A nanobody at the helical face of a Myb-like domain from Pleurodeles waltl

H49 was the most distinctive residue of this site: a histidine on a target helix, with a ring that can stack, form hydrogen bonds and, depending on its surroundings, carry a charge. It belonged to the Myb-like domain-containing protein of the newt Pleurodeles waltl, and around it lay a mixed surface. The small helix residues A48 and A52 and the neighboring I53 offered a greasy patch, P28 and L29 formed a nonpolar loop, R32 and R36 supplied positive charge, and E24 and E56 supplied negative charge. The binder was a nanobody, a single antibody domain that reads its target mainly through three loops, CDR1, CDR2 and CDR3. Structures and outcomes alike were computed from models; nothing here was measured in the laboratory.

Residues are numbered sequentially along each chain, not by an antibody scheme.

Target sequence: MDVPRGAGERAPAFTQEELEKLVEGVLPLYGRLYGRPEVQVSTHQRRAHWHAIAKEVWTLGVYNRQSTHCRKRWEDRRRWARKITEALLGKSSQSGRGDRRALTPLMRRILAVAYPDMDGRLKATQQSQGGTHRPYFCLEG

Starting nanobody: EVQLVESGGGLVQAGGSLRLSCVASGIDVSTSALAWYRQPPGNERDWVATIYGSILIYADSVKGRFTVSRDNAKNTLYLQMNSLEPEDTATYYCWDEVRSIWGQGTLVTVSS

In the starting model, CDR2 covered the center of the site. The binder's I57 lay against H49 and A52, I55 sat among L29, A52, I53 and E56, Y52 covered P28 and hydrogen-bonded to the backbone of E24, and S54 hydrogen-bonded to E56. The binder's A33 and V98 also rested on P28. Framework residues Y37, W47 and D60 reached R32, V39, Q45, H49 and H44, while E97 and S100 of CDR3 engaged the two arginines.

The first mutant carried T50D, a change in CDR2. The binder's T50 made only marginal contact with the target's L29 and H49. Once T50D was introduced, the predicted interaction between this binder and the target weakened, and the starting design was kept. The model did not settle on a reliable placement for D50. A likely reason is that the change put a full negative charge beside nonpolar L29, where a small, neutral side chain had been.

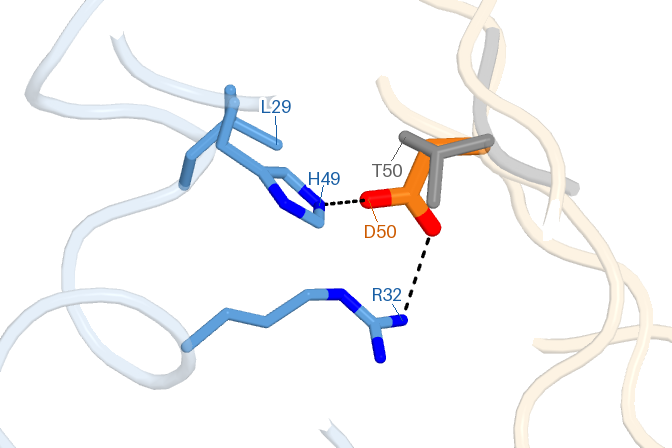
T50D in close-up, with the old side chain in gray, the new one in orange and the target's L29, R32 and H49 in blue. Throughout, dashed lines are the polar contacts of just the one model drawn; the text follows the consensus of the predictions, so the two can differ.

The next mutant, I55L, concerned the CDR2 isoleucine that lay against L29, A52, I53 and E56 of the target. When I55L was introduced, the modelled complex with the target was weaker, so the starting design remained the best so far. No dependable position emerged for L55. Leucine is as greasy as isoleucine and the same size, so the difference probably lay in shape: isoleucine branches right beside the backbone, leucine one carbon further out.

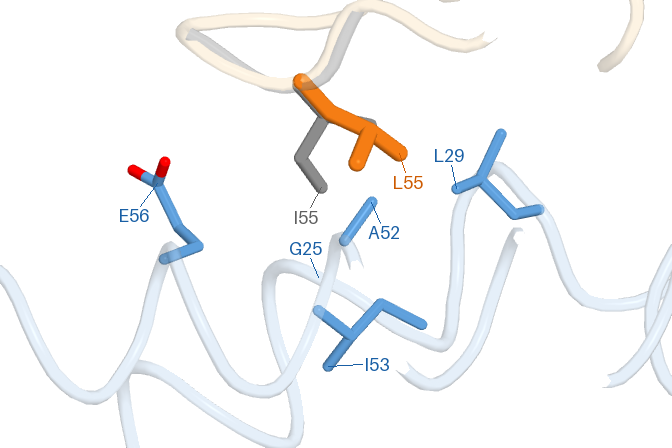
I55L laid onto the earlier design's pose, with the target's G25, L29, A52, I53 and E56.

Y52N replaced the CDR2 tyrosine whose side chain hydrogen-bonded to the backbone of E24 and whose ring covered P28. The Y52N variant showed reduced predicted binding to the target and was set aside. N52 had no trustworthy pose in the model. Asparagine can still form hydrogen bonds, but it is smaller and has no aromatic ring, which probably left P28 poorly covered.

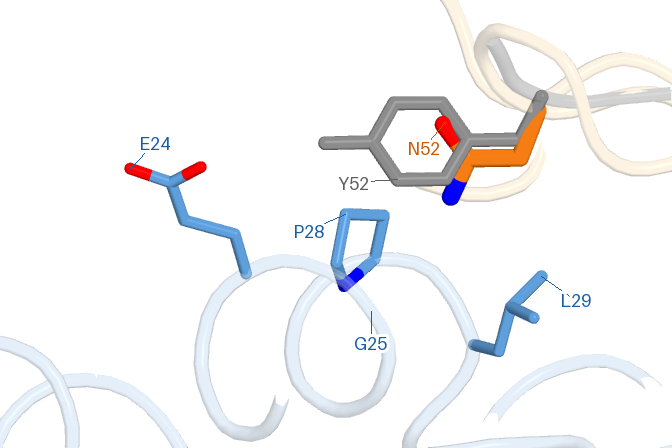
Y52N laid onto the earlier design's pose, with the target's E24, G25, P28 and L29.

D28T was a change in CDR1, at a position with no steady contact to the target. For D28T, the predicted affinity was a large improvement over the best design so far, and the change was carried forward. T28 made no steady contact either. The differences appeared in CDR2, where the binder's T50 now packed against H49 and hydrogen-bonded to it, and Y52 also reached L29. The change removed a negative charge, but the contacts do not show how that would have led to these gains.

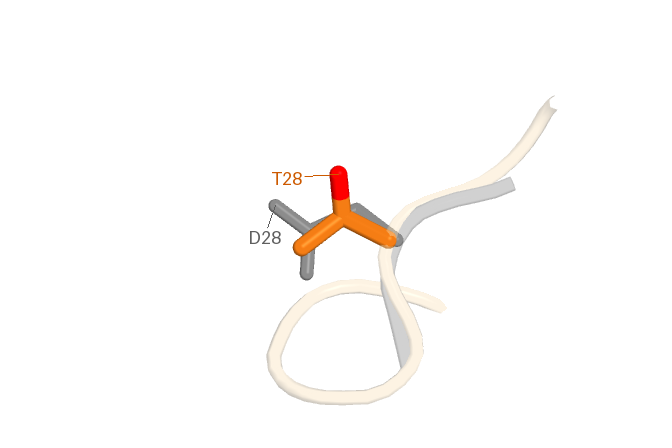
D28T in close-up, with no target residue close enough to be drawn.

With T28 in place, the binder's Y52 was changed again, this time to threonine. Y52 now covered both P28 and L29 while keeping its hydrogen bond to the backbone of E24. Once Y52T was introduced, the interaction was predicted to weaken greatly, and the design with T28 stayed the best so far. T52 could not be placed with confidence. Threonine keeps a hydroxyl group but is far smaller than tyrosine, so it probably could not cover the same nonpolar surface.

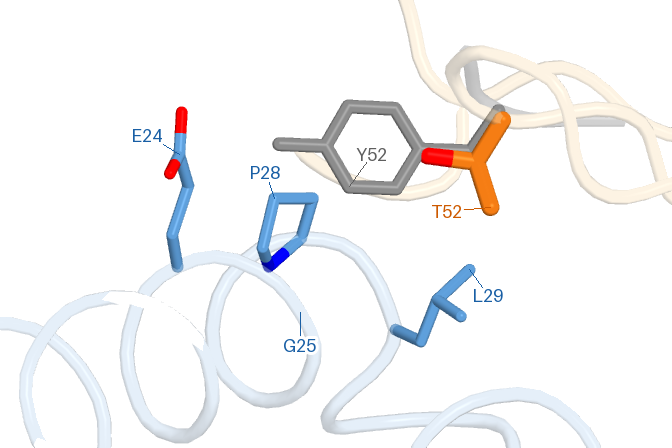
Y52T laid onto the earlier design's pose, with the target's E24, G25, P28 and L29.

Y52L tested the same position with a purely nonpolar side chain in place of the tyrosine that touched E24, P28 and L29. When Y52L was introduced, the modelled complex was much weaker, and the change was not kept. Again the new residue had no reliable pose. Leucine is greasy enough for P28 and L29, but its side chain cannot form a hydrogen bond, so the one to the backbone of E24 would have been lost.

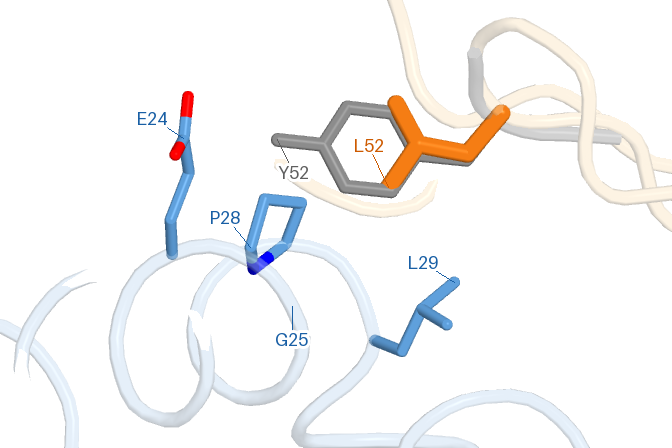
Y52L laid onto the earlier design's pose, with the target's E24, G25, P28 and L29.

V98Y turned to CDR3, where the binder's V98 rested on the target's P28. The V98Y variant showed greatly reduced predicted binding, and valine was retained. The model gave no firm placement for Y98. An aromatic ring can pair well with proline, so chemistry alone did not rule this change out; the likelier difficulty was size, since tyrosine is much bulkier than valine.

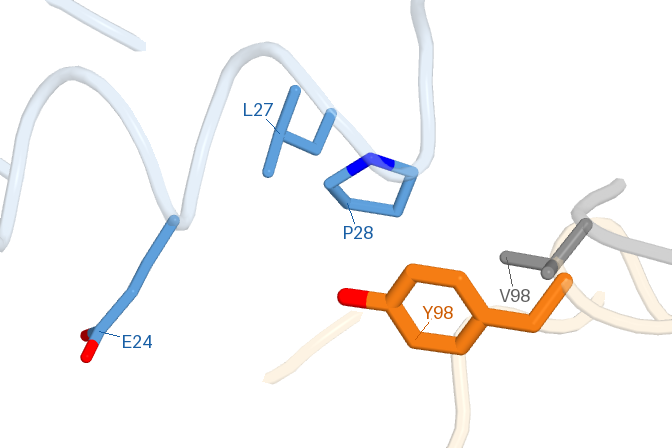
V98Y in close-up, with the target's E24, L27 and P28.

S30R placed an arginine in CDR1, at a serine that had no steady contact with the target. For S30R, the predicted affinity was a large decline from the best design so far, which therefore stood. R30 found no steady partner. Elsewhere, the binder's E97 lost its salt bridge and backbone hydrogen bond to R36, and W95 no longer packed on R36. In exchange, E97 contacted P28 and the backbone of G31, and T50 hydrogen-bonded to R32. The loss of the pairing with R36 may account for much of the decline, though how R30 disturbed it is not clear.

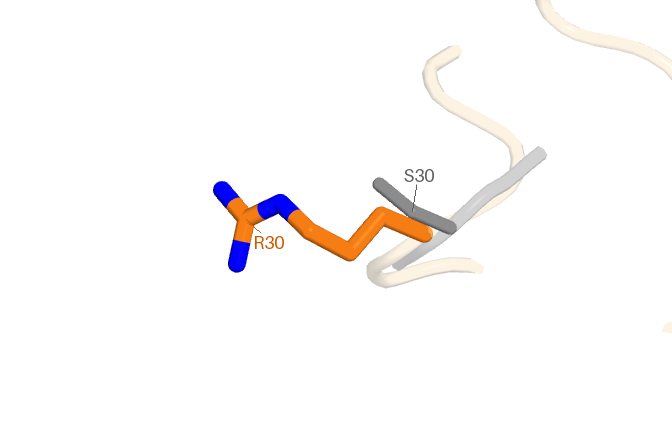
S30R in close-up, with no target residue close enough to be drawn.

E97D shortened an acidic side chain in CDR3 without altering its charge. The binder's E97 packed on R32, formed a salt bridge with R36, and also hydrogen-bonded to R36 through its backbone. Once E97D was introduced, the predicted interaction weakened, and glutamate was kept. D97 held both links to R36 and gained contact with G31, but it no longer packed on R32. Nearby, Y37 lost its hydrogen bond to R32, W47 its packing on R32, and I55 its contact with L29, while T50, D60 and W95 gained contacts with R32, H44 and V39. The shorter side chain probably could not serve both arginines at once.

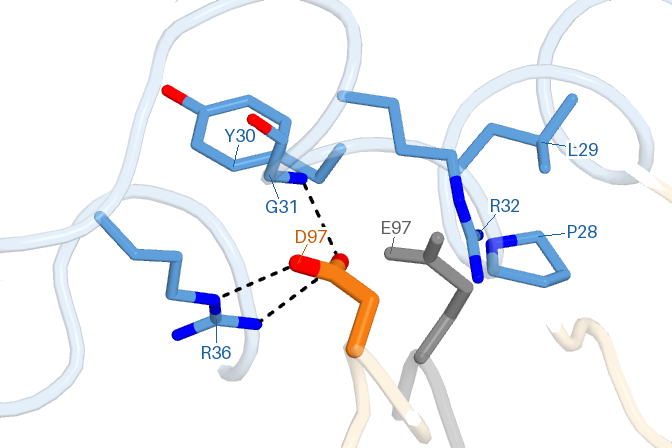
E97D in close-up, with the target's P28, L29, Y30, G31, R32 and R36.

I57M was a change at the CDR2 isoleucine that packed on the target's H49 and A52. When I57M was introduced, the modelled complex was much weaker, and isoleucine remained. M57 had no settled position. Methionine is also nonpolar, but it is longer, more flexible and unbranched, which may have suited the small space beside the helix less well.

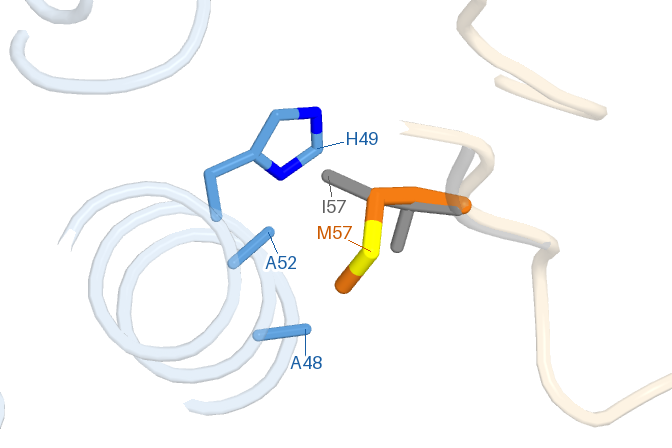
I57M laid onto the earlier design's pose, with the target's A48, H49 and A52.

I57P put a proline at the same place, against the same H49 and A52. The I57P variant showed greatly reduced predicted binding and went no further. P57 also lacked a dependable pose. Proline is nonpolar, but its ring stiffens the backbone and removes the backbone N–H, so it may have disturbed the local shape of the binder.

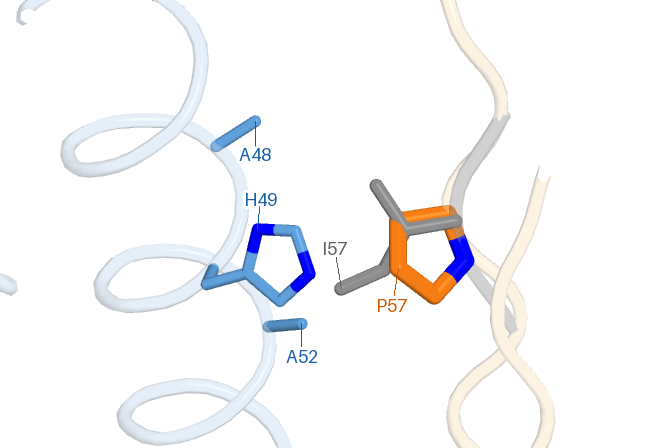
I57P laid onto the earlier design's pose, with the target's A48, H49 and A52.

A33D changed a small CDR1 residue that rested on the target's P28. For A33D, the predicted affinity fell far below that of the best design so far, and alanine was kept. D33 was not placed reliably. An aspartate is charged and prefers water, so it was probably a poor neighbor for nonpolar P28.

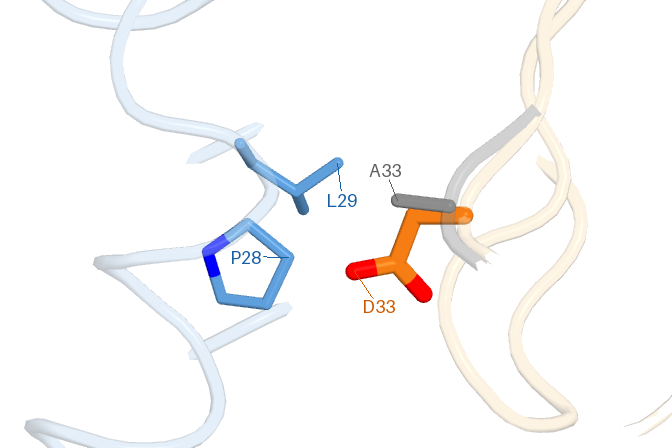
A33D laid onto the earlier design's pose, with the target's P28 and L29.

S54R replaced a short CDR2 side chain, which hydrogen-bonded to E56 of the target, with a long, positively charged one. Once S54R was introduced, the predicted interaction strengthened, and the design with T28 and R54 became the best so far. R54 formed a salt bridge with E56, packed against it and hydrogen-bonded to T59, and the binder's I55 gained contact with A52. R54 also came near K21, a like charge that should count against it. The opposite charge of E56 probably outweighed that cost.

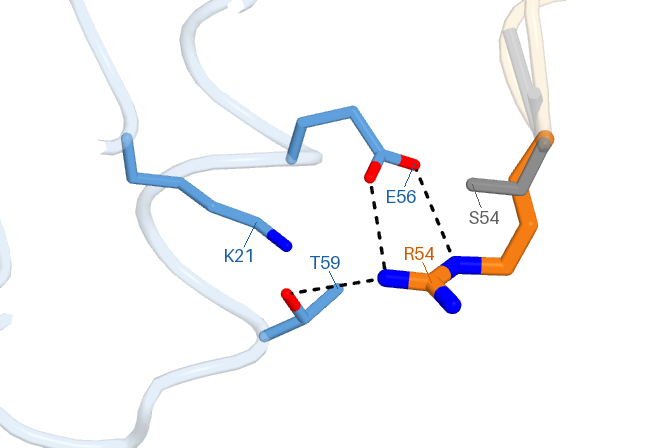
S54R in close-up, with the target's K21, E56 and T59.

I57L returned to the binder's I57, which now packed on A48, H49 and A52 of the target. When I57L was introduced, the modelled complex was much weaker, and it was not adopted. L57 still touched all three residues, so its own contacts do not explain the result. Around it, however, T50 lost its packing and hydrogen bond with H49, and Y52 lost L29, while Y37, W47 and T50 gained contacts with V39, V41 and R32. Leucine's different branching may have shifted its neighbors.

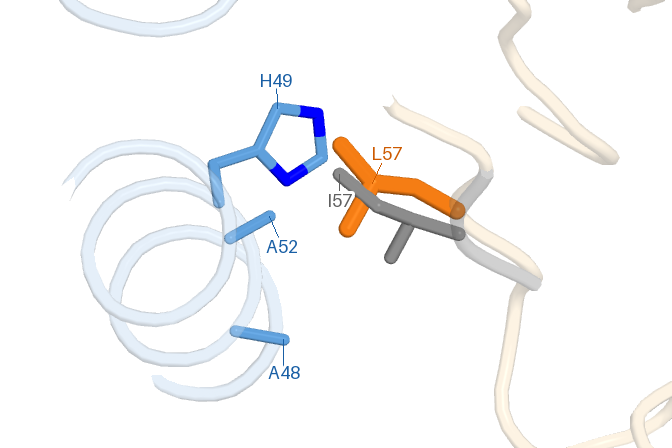
I57L in close-up, with the target's A48, H49 and A52.

I55L, tried earlier on the starting design, was repeated now that T28 and R54 were present. The binder's I55 still sat among L29, A52, I53 and E56. The I55L variant showed greatly reduced predicted binding, and isoleucine stayed. As before, L55 had no reliable pose, and the same difference in branching is the likeliest reason.

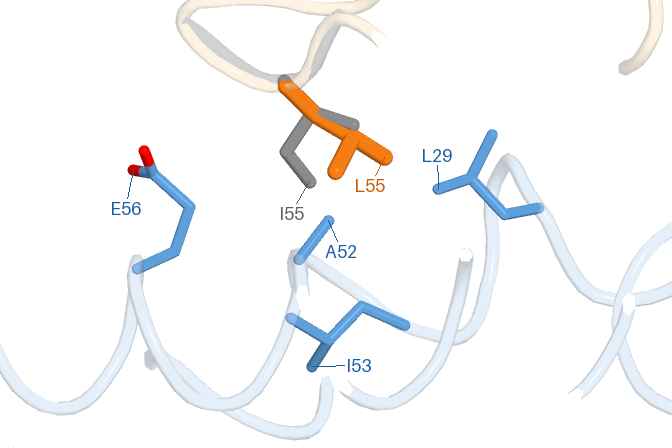
I55L laid onto the earlier design's pose, with the target's L29, A52, I53 and E56.

I57V trimmed one carbon from the side chain that packed on A48, H49 and A52. For I57V, the predicted affinity was an improvement over the best design so far, and the change was carried forward. V57 kept A48 and H49 but gave up A52, so the contacts alone do not explain the gain. Valine keeps isoleucine's branching beside the backbone and is smaller, which may have eased the fit.

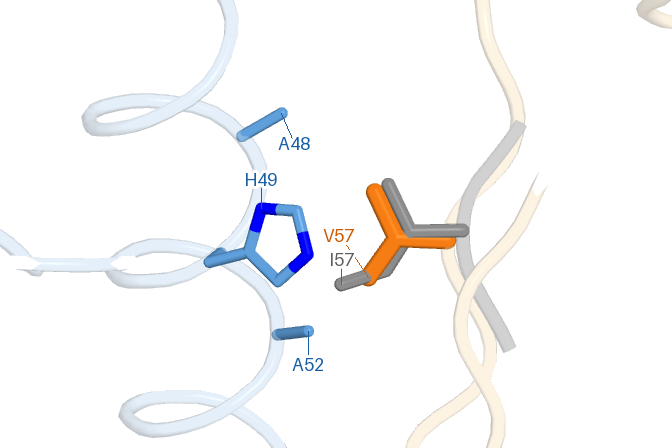
I57V in close-up, with the target's A48, H49 and A52.

The overall best design therefore carried D28T, S54R and I57V, and was predicted to bind far better than the starting nanobody.

Final nanobody: EVQLVESGGGLVQAGGSLRLSCVASGITVSTSALAWYRQPPGNERDWVATIYGRILVYADSVKGRFTVSRDNAKNTLYLQMNSLEPEDTATYYCWDEVRSIWGQGTLVTVSS

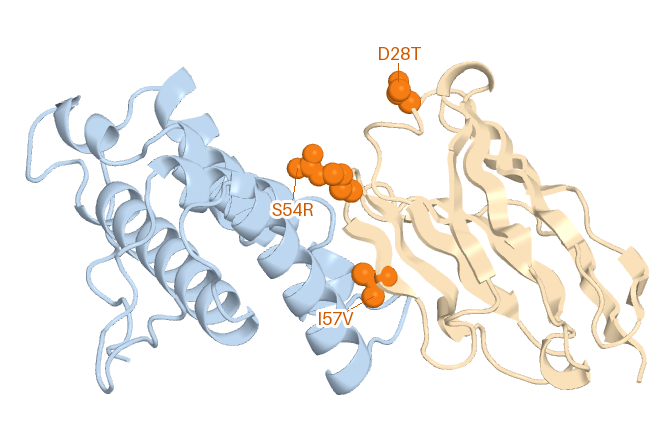
The whole final complex, with the target in pale blue, the binder in pale orange and the side chains that differ from the start as orange spheres.

For this target, the predictions favor a binder whose CDR2 carries the center of the interface. Position 52 calls for tyrosine, which combines an aromatic ring for P28 and L29 with a hydroxyl for the backbone of E24; asparagine, threonine and leucine each supplied only part of that. Positions 55 and 57 favor nonpolar side chains branched beside the backbone: isoleucine at 55, and valine ahead of isoleucine at 57. Leucine fared worse at both, as did methionine and proline at 57. Position 54 favors a positive charge facing E56, despite K21 nearby.

Against P28, small nonpolar residues such as A33 and V98 are preferred, and a charge at 33 or a bulky ring at 98 is best avoided. Position 97 favors glutamate, long enough to engage both R32 and R36. Position 50 favors a small, neutral threonine beside H49 over an acid. In CDR1, threonine is preferred to aspartate at 28 and serine to arginine at 30, although neither position touches the target steadily and the causes remain uncertain. Y37, W47, D60 and S100 also contact the target in the final model, but they were never varied, so their importance is untested.